The target is a DUF3168 domain-containing protein from Corynebacterium.

Target sequence: MIVPPSAQLVAVQALSQALSPVLVSTKIPTQNRPAEHIVVSRIGSSSPEFGTSMPRFLIEVYGATELATERLAEKVQQVWLELRTHGVNFTTSDFNLQPFEAPDTSHVRYQFTGGLQIIL

Starting nanobody, numbered sequentially along the chain: QVQLQESGGGLVQPGGSLTLSCAASGYTSIALQIGWFRQAPGKENEGVAAINVENGITTYADSVKGRFTISRDNAKDTVYLRMNSLKPEDTAIYYCASLEFTEGSYDFTDYWGQGTQVTVSS

Predicted complex (target, then binder):
């Protein structure tokens, strides 16, 4: 294939495979929202003209309690840093795993940002 | 859009077995992973088991490993959850869910069935 696969497809597939049956999606579920789930969204821009740009993602980790969500988030970040499948060359993470005070009282959120480079 | 229909729930005694079915139809997007979730009374919805559509790899929540088996009949677009050694804490509404890729939007969207009740009590 001359055109590389979507970085979002690669990220979601890789995380979903590693963390199943925890739901990984690109938007917060609008029905039957699980206690634990992960939302992956593309942030920042990449420029194909430079060939070295790295797509960046916000990885949001949702859970029911602070401790459980922090532990899940640490696992997700570890999985992210160890991705070696589906054409992933390497990943980065800002290691800024933070709780976020959200108006959503049913879920606790932790998040980090990370980069992902696809092997062309 | 995909329609998911669960069946096979019911009342069973502790130690008993049930098999749930999820029939899928009307796909307009690509299924990547199909799985079972459950919501017990007073608790949040949780993932139970999943099967990857492309490679058939199955995964399970720790609370059900060794007791539950997920499988898929590709010819019938049906996913099964065989539940053995059932316990009262397995009492829940069980939902079939599909994680799907929508071409053109790069979105990964979850679709859900209506649920089937499983009750484990003496």
């Amino acid at each position: 294939m001359i055109v590389p696969p979507s970085a979002q497809l690669v990220a979601v597939q890789a995380l979903s495979q590693a963390l199943s049956p925890v739901l990984v999606s690109t938007k917060i579920p609008t029905q039957n929202r699980p206690a634990e789930h992960i939302v992956v969204s593309r942030i920042g821009s990449s420029s194909p003209e430079f060939g070295t740009s790295m797509p960046r993602f916000l990885i949001e980790v949702y859970g029911a309690t602070e401790l459980a969500t922090e532990r899940l988030a640490e696992k997700v970040q570890q999985v992210w840093l160890e991705l070696r499948t589906h054409g992933v060359n390497f990943t980065t993470s800002d290691f800024n795993l933070q709780p976020f005070e959200a108006p959503d009282t049913s879920h606790v959120r932790y998040q980090f940002t990370g980069g992902l480079q696809i092997i062309l | 859009q995909v329609q998911l229909q669960e069946s096979g729930g019911g009342l069973v005694q502790p130690g008993g077995s049930l098999t749930l079915s999820c029939a899928a139809s009307g796909y307009t997007s690509i299924a990547l992973q199909i799985g079972w979730f459950r919501q017990a009374p007073g608790k949040e919805n949780e993932g139970v088991a999943a099967i990857n559509v492309e490679n058939g790899i199955t995964t399970y929540a720790d609370s059900v490993k060794g007791r539950f088996t997920i499988s898929r009949d590709n010819a019938k677009d049906t996913v099964y959850l065989r539940m053995n050694s059932l316990k009262p804490e397995d009492t829940a509404i069980y939902y079939c869910a599909s994680l799907e890729f929508t071409e053109g939007s790069y979105d990964f969207t979850d679709y859900w069935g209506q649920g089937t009740q499983v009750t484990v009590s003496s």

All structures and binding effects described here are computed predictions, not measurements.

## Variant 1: positions 106 and 107

Note on Y106->L with D107->S: predicted binding goes down. In the starting CDR3, Y106 rests against target S6 and D107 forms a salt bridge with target K27. The smaller replacements only graze the target, so either loss could matter. The starting nanobody remains the template, the design on which new variants are built.

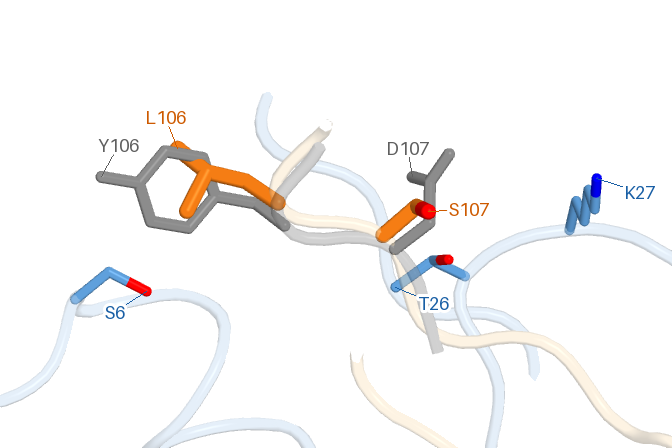
Y106->L and D107->S near target S6, T26 and K27, with old side chains gray, new ones orange and target residues blue. Only one of the repeated predictions is pictured each time, with dashes for its possible hydrogen bonds; a bond that most other predictions lack is treated as absent in the text.

## Variant 2: positions 106 and 108

Y106->N with F108->R is predicted to make a far worse binder. F108, in CDR3, nestles among target Q8, L9, V12 and T26, while its backbone hydrogen-bonds to T26. Arginine plausibly suits this partly hydrophobic patch poorly, but the variant cannot be placed reliably on the target, so its contacts are unknown.

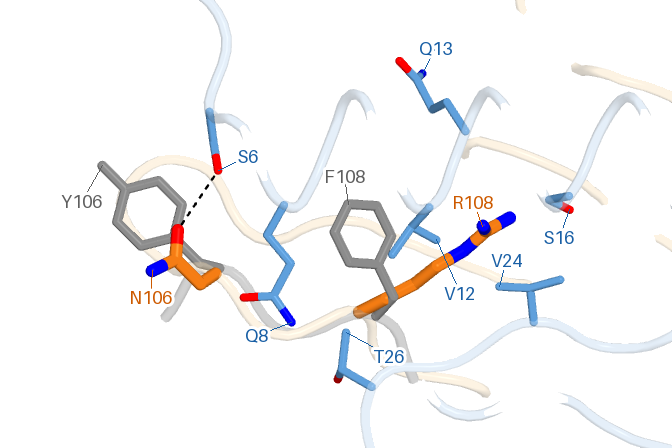
F108->R and Y106->N with target S6, Q8, V12 and T26.

## Variant 3: positions 99 and 108

According to the structural model, L99->M with F108->P sharply decreases binding. L99, in CDR3, only brushes target S16 and V24, making position 108 the likelier cause. Proline has neither an aromatic ring nor a backbone NH to donate a hydrogen bond. Again, no trustworthy bound arrangement emerges.

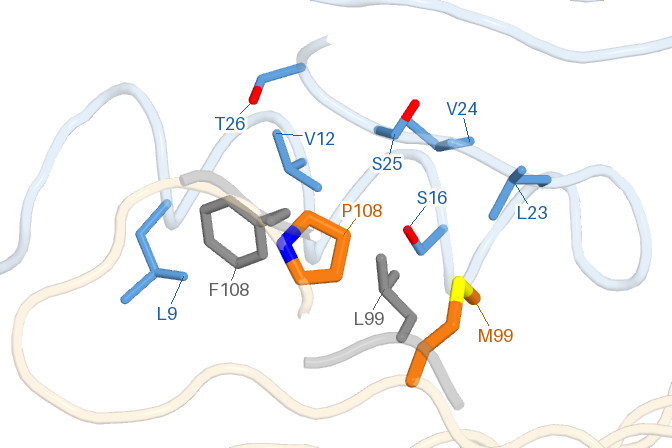
F108->P and L99->M with target L9, V12, S16, V24 and T26.

## Variant 4: positions 50 and 110

With A50->Y and D110->H, computed binding goes down. Tyrosine keeps the contact that A50, in CDR2, makes with target P21. In CDR3, D110 lies against target L23 and P29, whereas histidine retains only L23. Binder W112 gains contact with target L23, but binder Q33 loses its hydrogen bond to target S20.

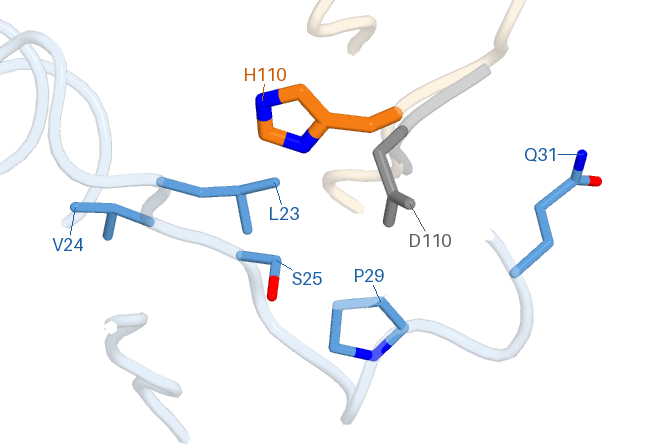
D110->H beside target L23 and P29.

## Variant 5: positions 57 and 110

I57->T with D110->E is expected to give a better binder. Either residue at CDR2 position 57 only skims target Q17. Glutamate keeps aspartate's charge and its contacts with target L23 and P29, while binder N45 loses its packing against target P34. These contacts do not explain the gain. Both mutations enter the template.

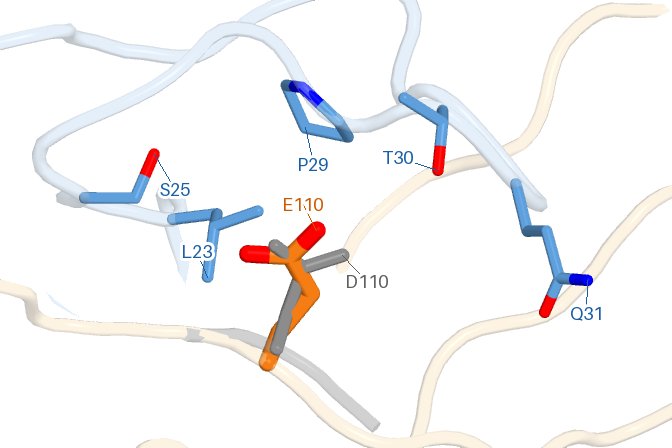
D110->E beside target L23, S25 and P29.

## Variant 6: positions 107 and 108

In the model, D107->Q with F108->Y leaves binding essentially unaffected. Tyrosine preserves the packing and backbone hydrogen bonds of F108, suggesting that either ring fits. Glutamine gives up the salt bridge but still lies against target K27 and hydrogen-bonds to target T26, which may compensate. Binder F101 loses contact with target L9. The template is unchanged.

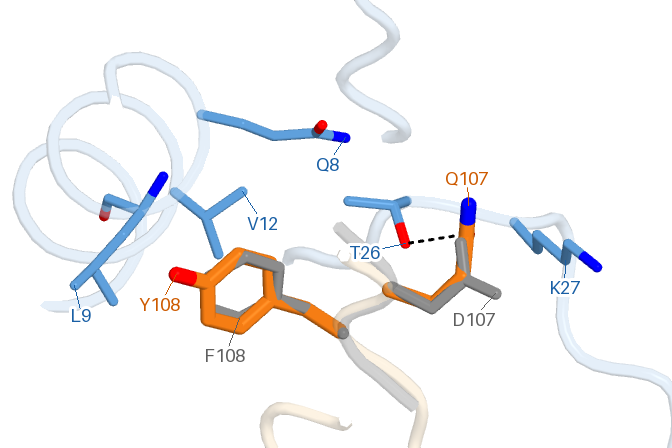
F108->Y and D107->Q with target Q8, L9, V12, T26 and K27.

## Variant 7: positions 52 and 106

Note on N52->A with Y106->Q: predicted binding stays put. Alanine removes a faint CDR2 contact with target Q17. The template's Y106 leans on target S6 and Q8; glutamine instead hydrogen-bonds to S6 and, through its backbone, to Q8. Binder E54 also gains a hydrogen bond to target Q13. The new bonds may merely offset the lost packing, and neither mutation is kept.

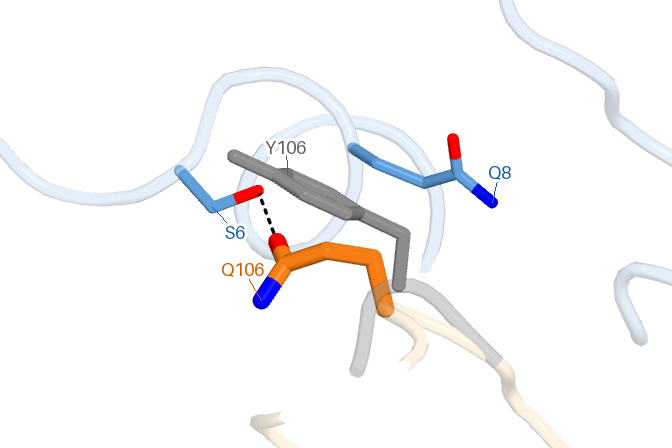
Y106->Q beside target S6 and Q8.

## Variant 8: positions 106 and 109

Y106->E with T109->L is modelled as a better binder. E106 trades the ring's packing for a backbone hydrogen bond to target Q8. T109, also in CDR3, has no lasting target contact, whereas leucine settles against target K27, possibly along the lysine's hydrocarbon stem. Either mutation could supply the gain, and both join the template.

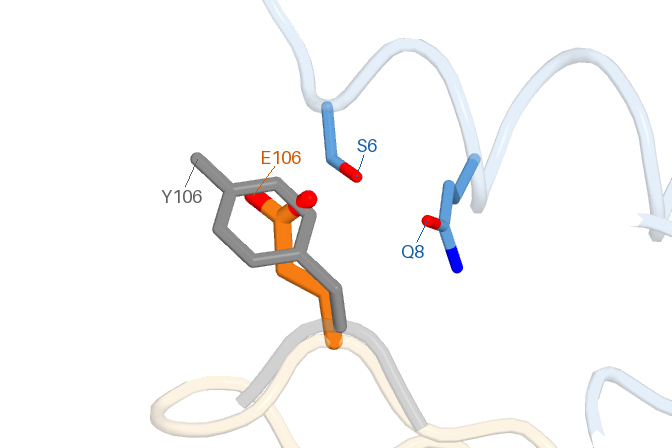
Y106->E beside target S6 and Q8.

## Variant 9: positions 59 and 101

According to the structural model, T59->H with F101->Q leaves binding about the same. In CDR2, histidine still touches target S20 but hydrogen-bonds to the backbone of target Q17 instead. In CDR3, glutamine loses the ring's contact with target L9. New hydrogen bonds from binder E54 and D107 to target Q13 and T26, respectively, may compensate, although binder E106 loses its own. The template stands.

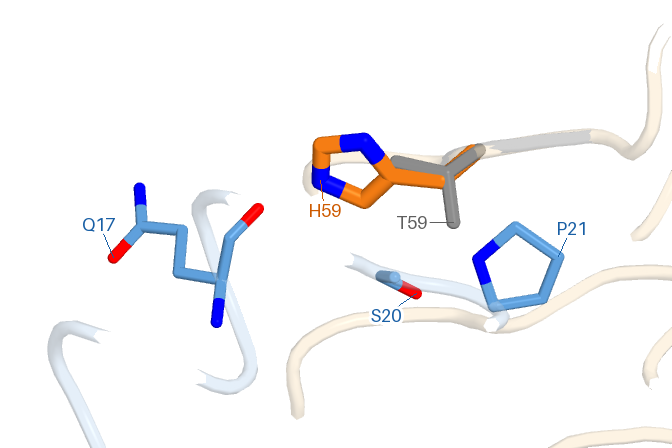
T59->H with target Q17, S20 and P21.

## Variant 10: positions 54 and 108

With E54->K and F108->N, predicted binding drops steeply. Lysine removes only a marginal CDR2 contact with target Q13. Asparagine sits against target S25 and T26 and hydrogen-bonds to T26, but abandons target Q8, L9 and V12. Binder L109 and E110 also lose their packing against target K27 and L23, respectively. Polar bonds seem a poor substitute for the ring.

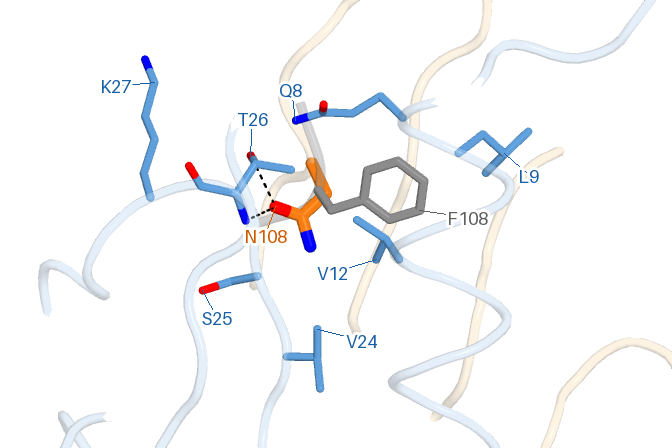
F108->N with target Q8, L9, V12, S25 and T26.

## Variant 11: positions 101 and 106

F101->Y with E106->Y is predicted to be a neutral change. Y101 keeps the contact with target L9, and the restored Y106 exchanges the backbone hydrogen bond to target Q8 for packing against target S6. Glutamate therefore appears dispensable here. Neither mutation is carried forward.

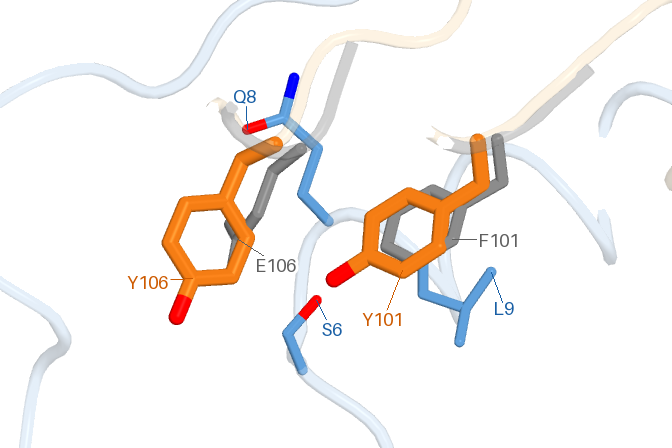
E106->Y and F101->Y with target S6, Q8 and L9.

## Variant 12: positions 33 and 110

In the model, Q33->N with E110->F greatly decreases binding. Q33, in CDR1, hydrogen-bonds to target S16 and S20, but the shorter asparagine reaches only S16. Phenylalanine keeps target L23 and loses P29. Binder W112 picks up target L23, while binder E106 loses its bond to target Q8. The losses at target S20 and P29 echo variant 4, though their effects cannot be separated.

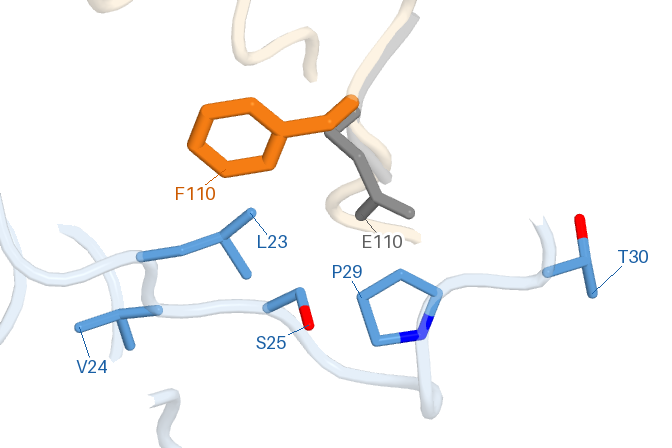
E110->F beside target L23 and P29.

## Variant 13: positions 109 and 110

Note on L109->D with E110->L: computed binding holds level. Aspartate hardly reaches target K27, but L110 contacts both target L23 and P29, suggesting that fit matters more than charge there. Binder D107 loses its salt bridge, and hydrogen bonds to target S16 and Q8 disappear. The contacts leave unclear why this costs so little. The template is retained.

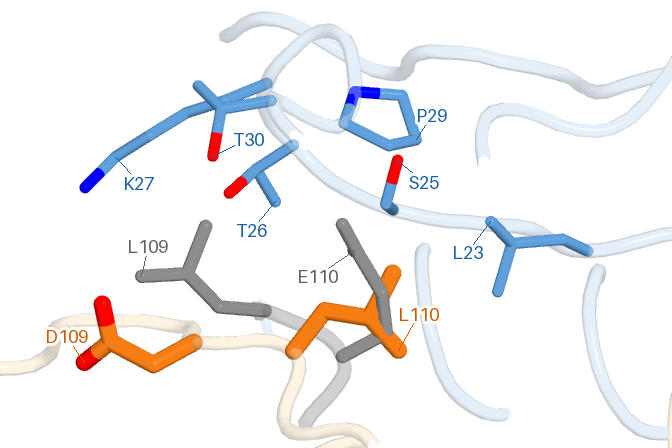
E110->L and L109->D with target L23, K27 and P29.

## Variant 14: positions 52 and 110

N52->T with E110->M is expected to make a worse binder. Threonine drops the faint contact with target Q17, a loss tolerated in variant 7. That points toward methionine, which, like histidine and phenylalanine at this position, touches target L23 but misses P29.

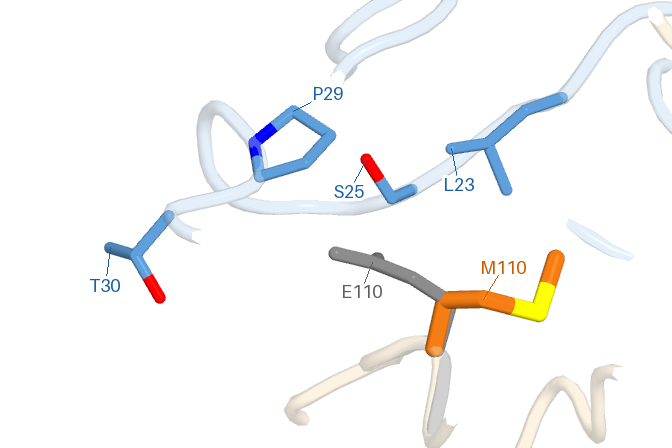
E110->M beside target L23 and P29.

## Variant 15: positions 101 and 107

According to the structural model, F101->L with D107->R strongly decreases binding. Leucine loses contact with target L9, as glutamine does in the neutral variant 9. Arginine replaces the salt bridge with a positive charge close to target K27, so repulsion is the likelier cause. Binder N45 regains contact with target P34 without rescuing the variant.

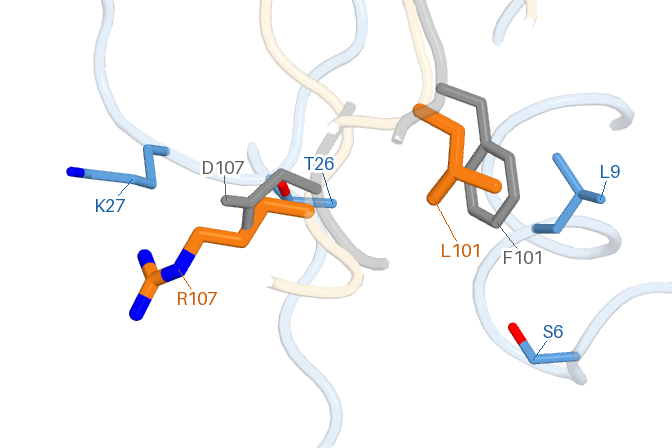
D107->R and F101->L with target L9, T26 and K27.

## Variant 16: positions 108 and 110

With F108->E and E110->F, predicted binding falls sharply. No dependable complex is obtained, so the new contacts are unknown. Replacing the ring beside target L9 and V12 with a charge is probably costly, and F110 also appears in the poorly performing variant 12.

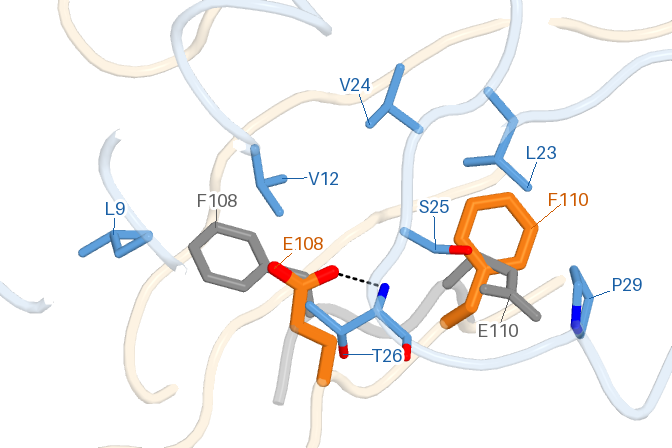
F108->E and E110->F with target L9, V12, L23 and P29.

## Variant 17: positions 107 and 108

D107->Y with F108->N is modelled as a far worse binder. Tyrosine lies against target Q8 and T26 but forfeits the salt bridge to target K27. Asparagine again bonds to target T26 while leaving L9 and V12. Binder E106, L109 and E110 lose contacts too, suggesting that the ring at 108 helps seat the surrounding loop.

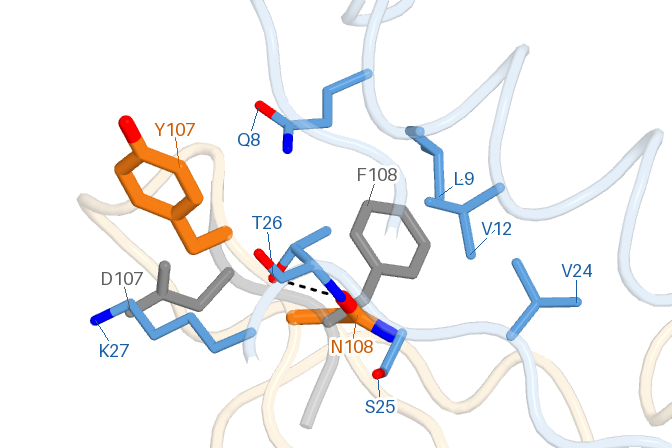
F108->N and D107->Y with target Q8, L9, V12, T26 and K27.

## What the predictions favor

The best design is variant 8, which carries I57->T, Y106->E, T109->L and D110->E and is predicted to bind far better than the starting nanobody.

Final sequence: QVQLQESGGGLVQPGGSLTLSCAASGYTSIALQIGWFRQAPGKENEGVAAINVENGTTTYADSVKGRFTISRDNAKDTVYLRMNSLKPEDTAIYYCASLEFTEGSEDFLEYWGQGTQVTVSS

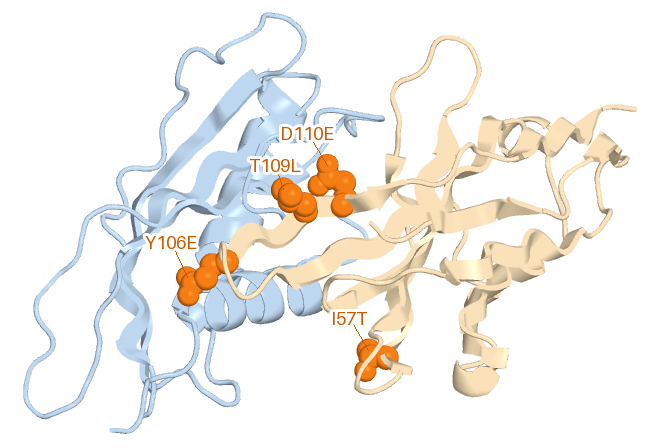
The final complex, with the target pale blue, the binder pale orange and the mutated side chains as orange spheres.

Above all, the predictions favor an aromatic residue at binder position 108, phenylalanine or tyrosine, covering target Q8, L9 and V12 while its backbone pairs with target T26. Position 110 does best with a side chain that touches both target L23 and P29, as glutamate and leucine do. Aspartate at 107 complements target K27, with glutamine apparently tolerated. Leucine at 109 adds packing against the same lysine, although positions 101, 106 and 109 each accept alternatives.

Outside CDR3, the modelled interface uses binder Q33 to bond with target S16 and S20, and binder T59 to bond with S20. Framework residues F37, E44, N45, Y95 and W112, never mutated here, meet the target loop from Q31 to A35.

The predictions argue against charged residues, asparagine or proline at 108, a positive charge at 107, side chains at 110 that miss target P29, and possibly a shorter residue at 33. Because every variant pairs two mutations, these preferences remain inferences.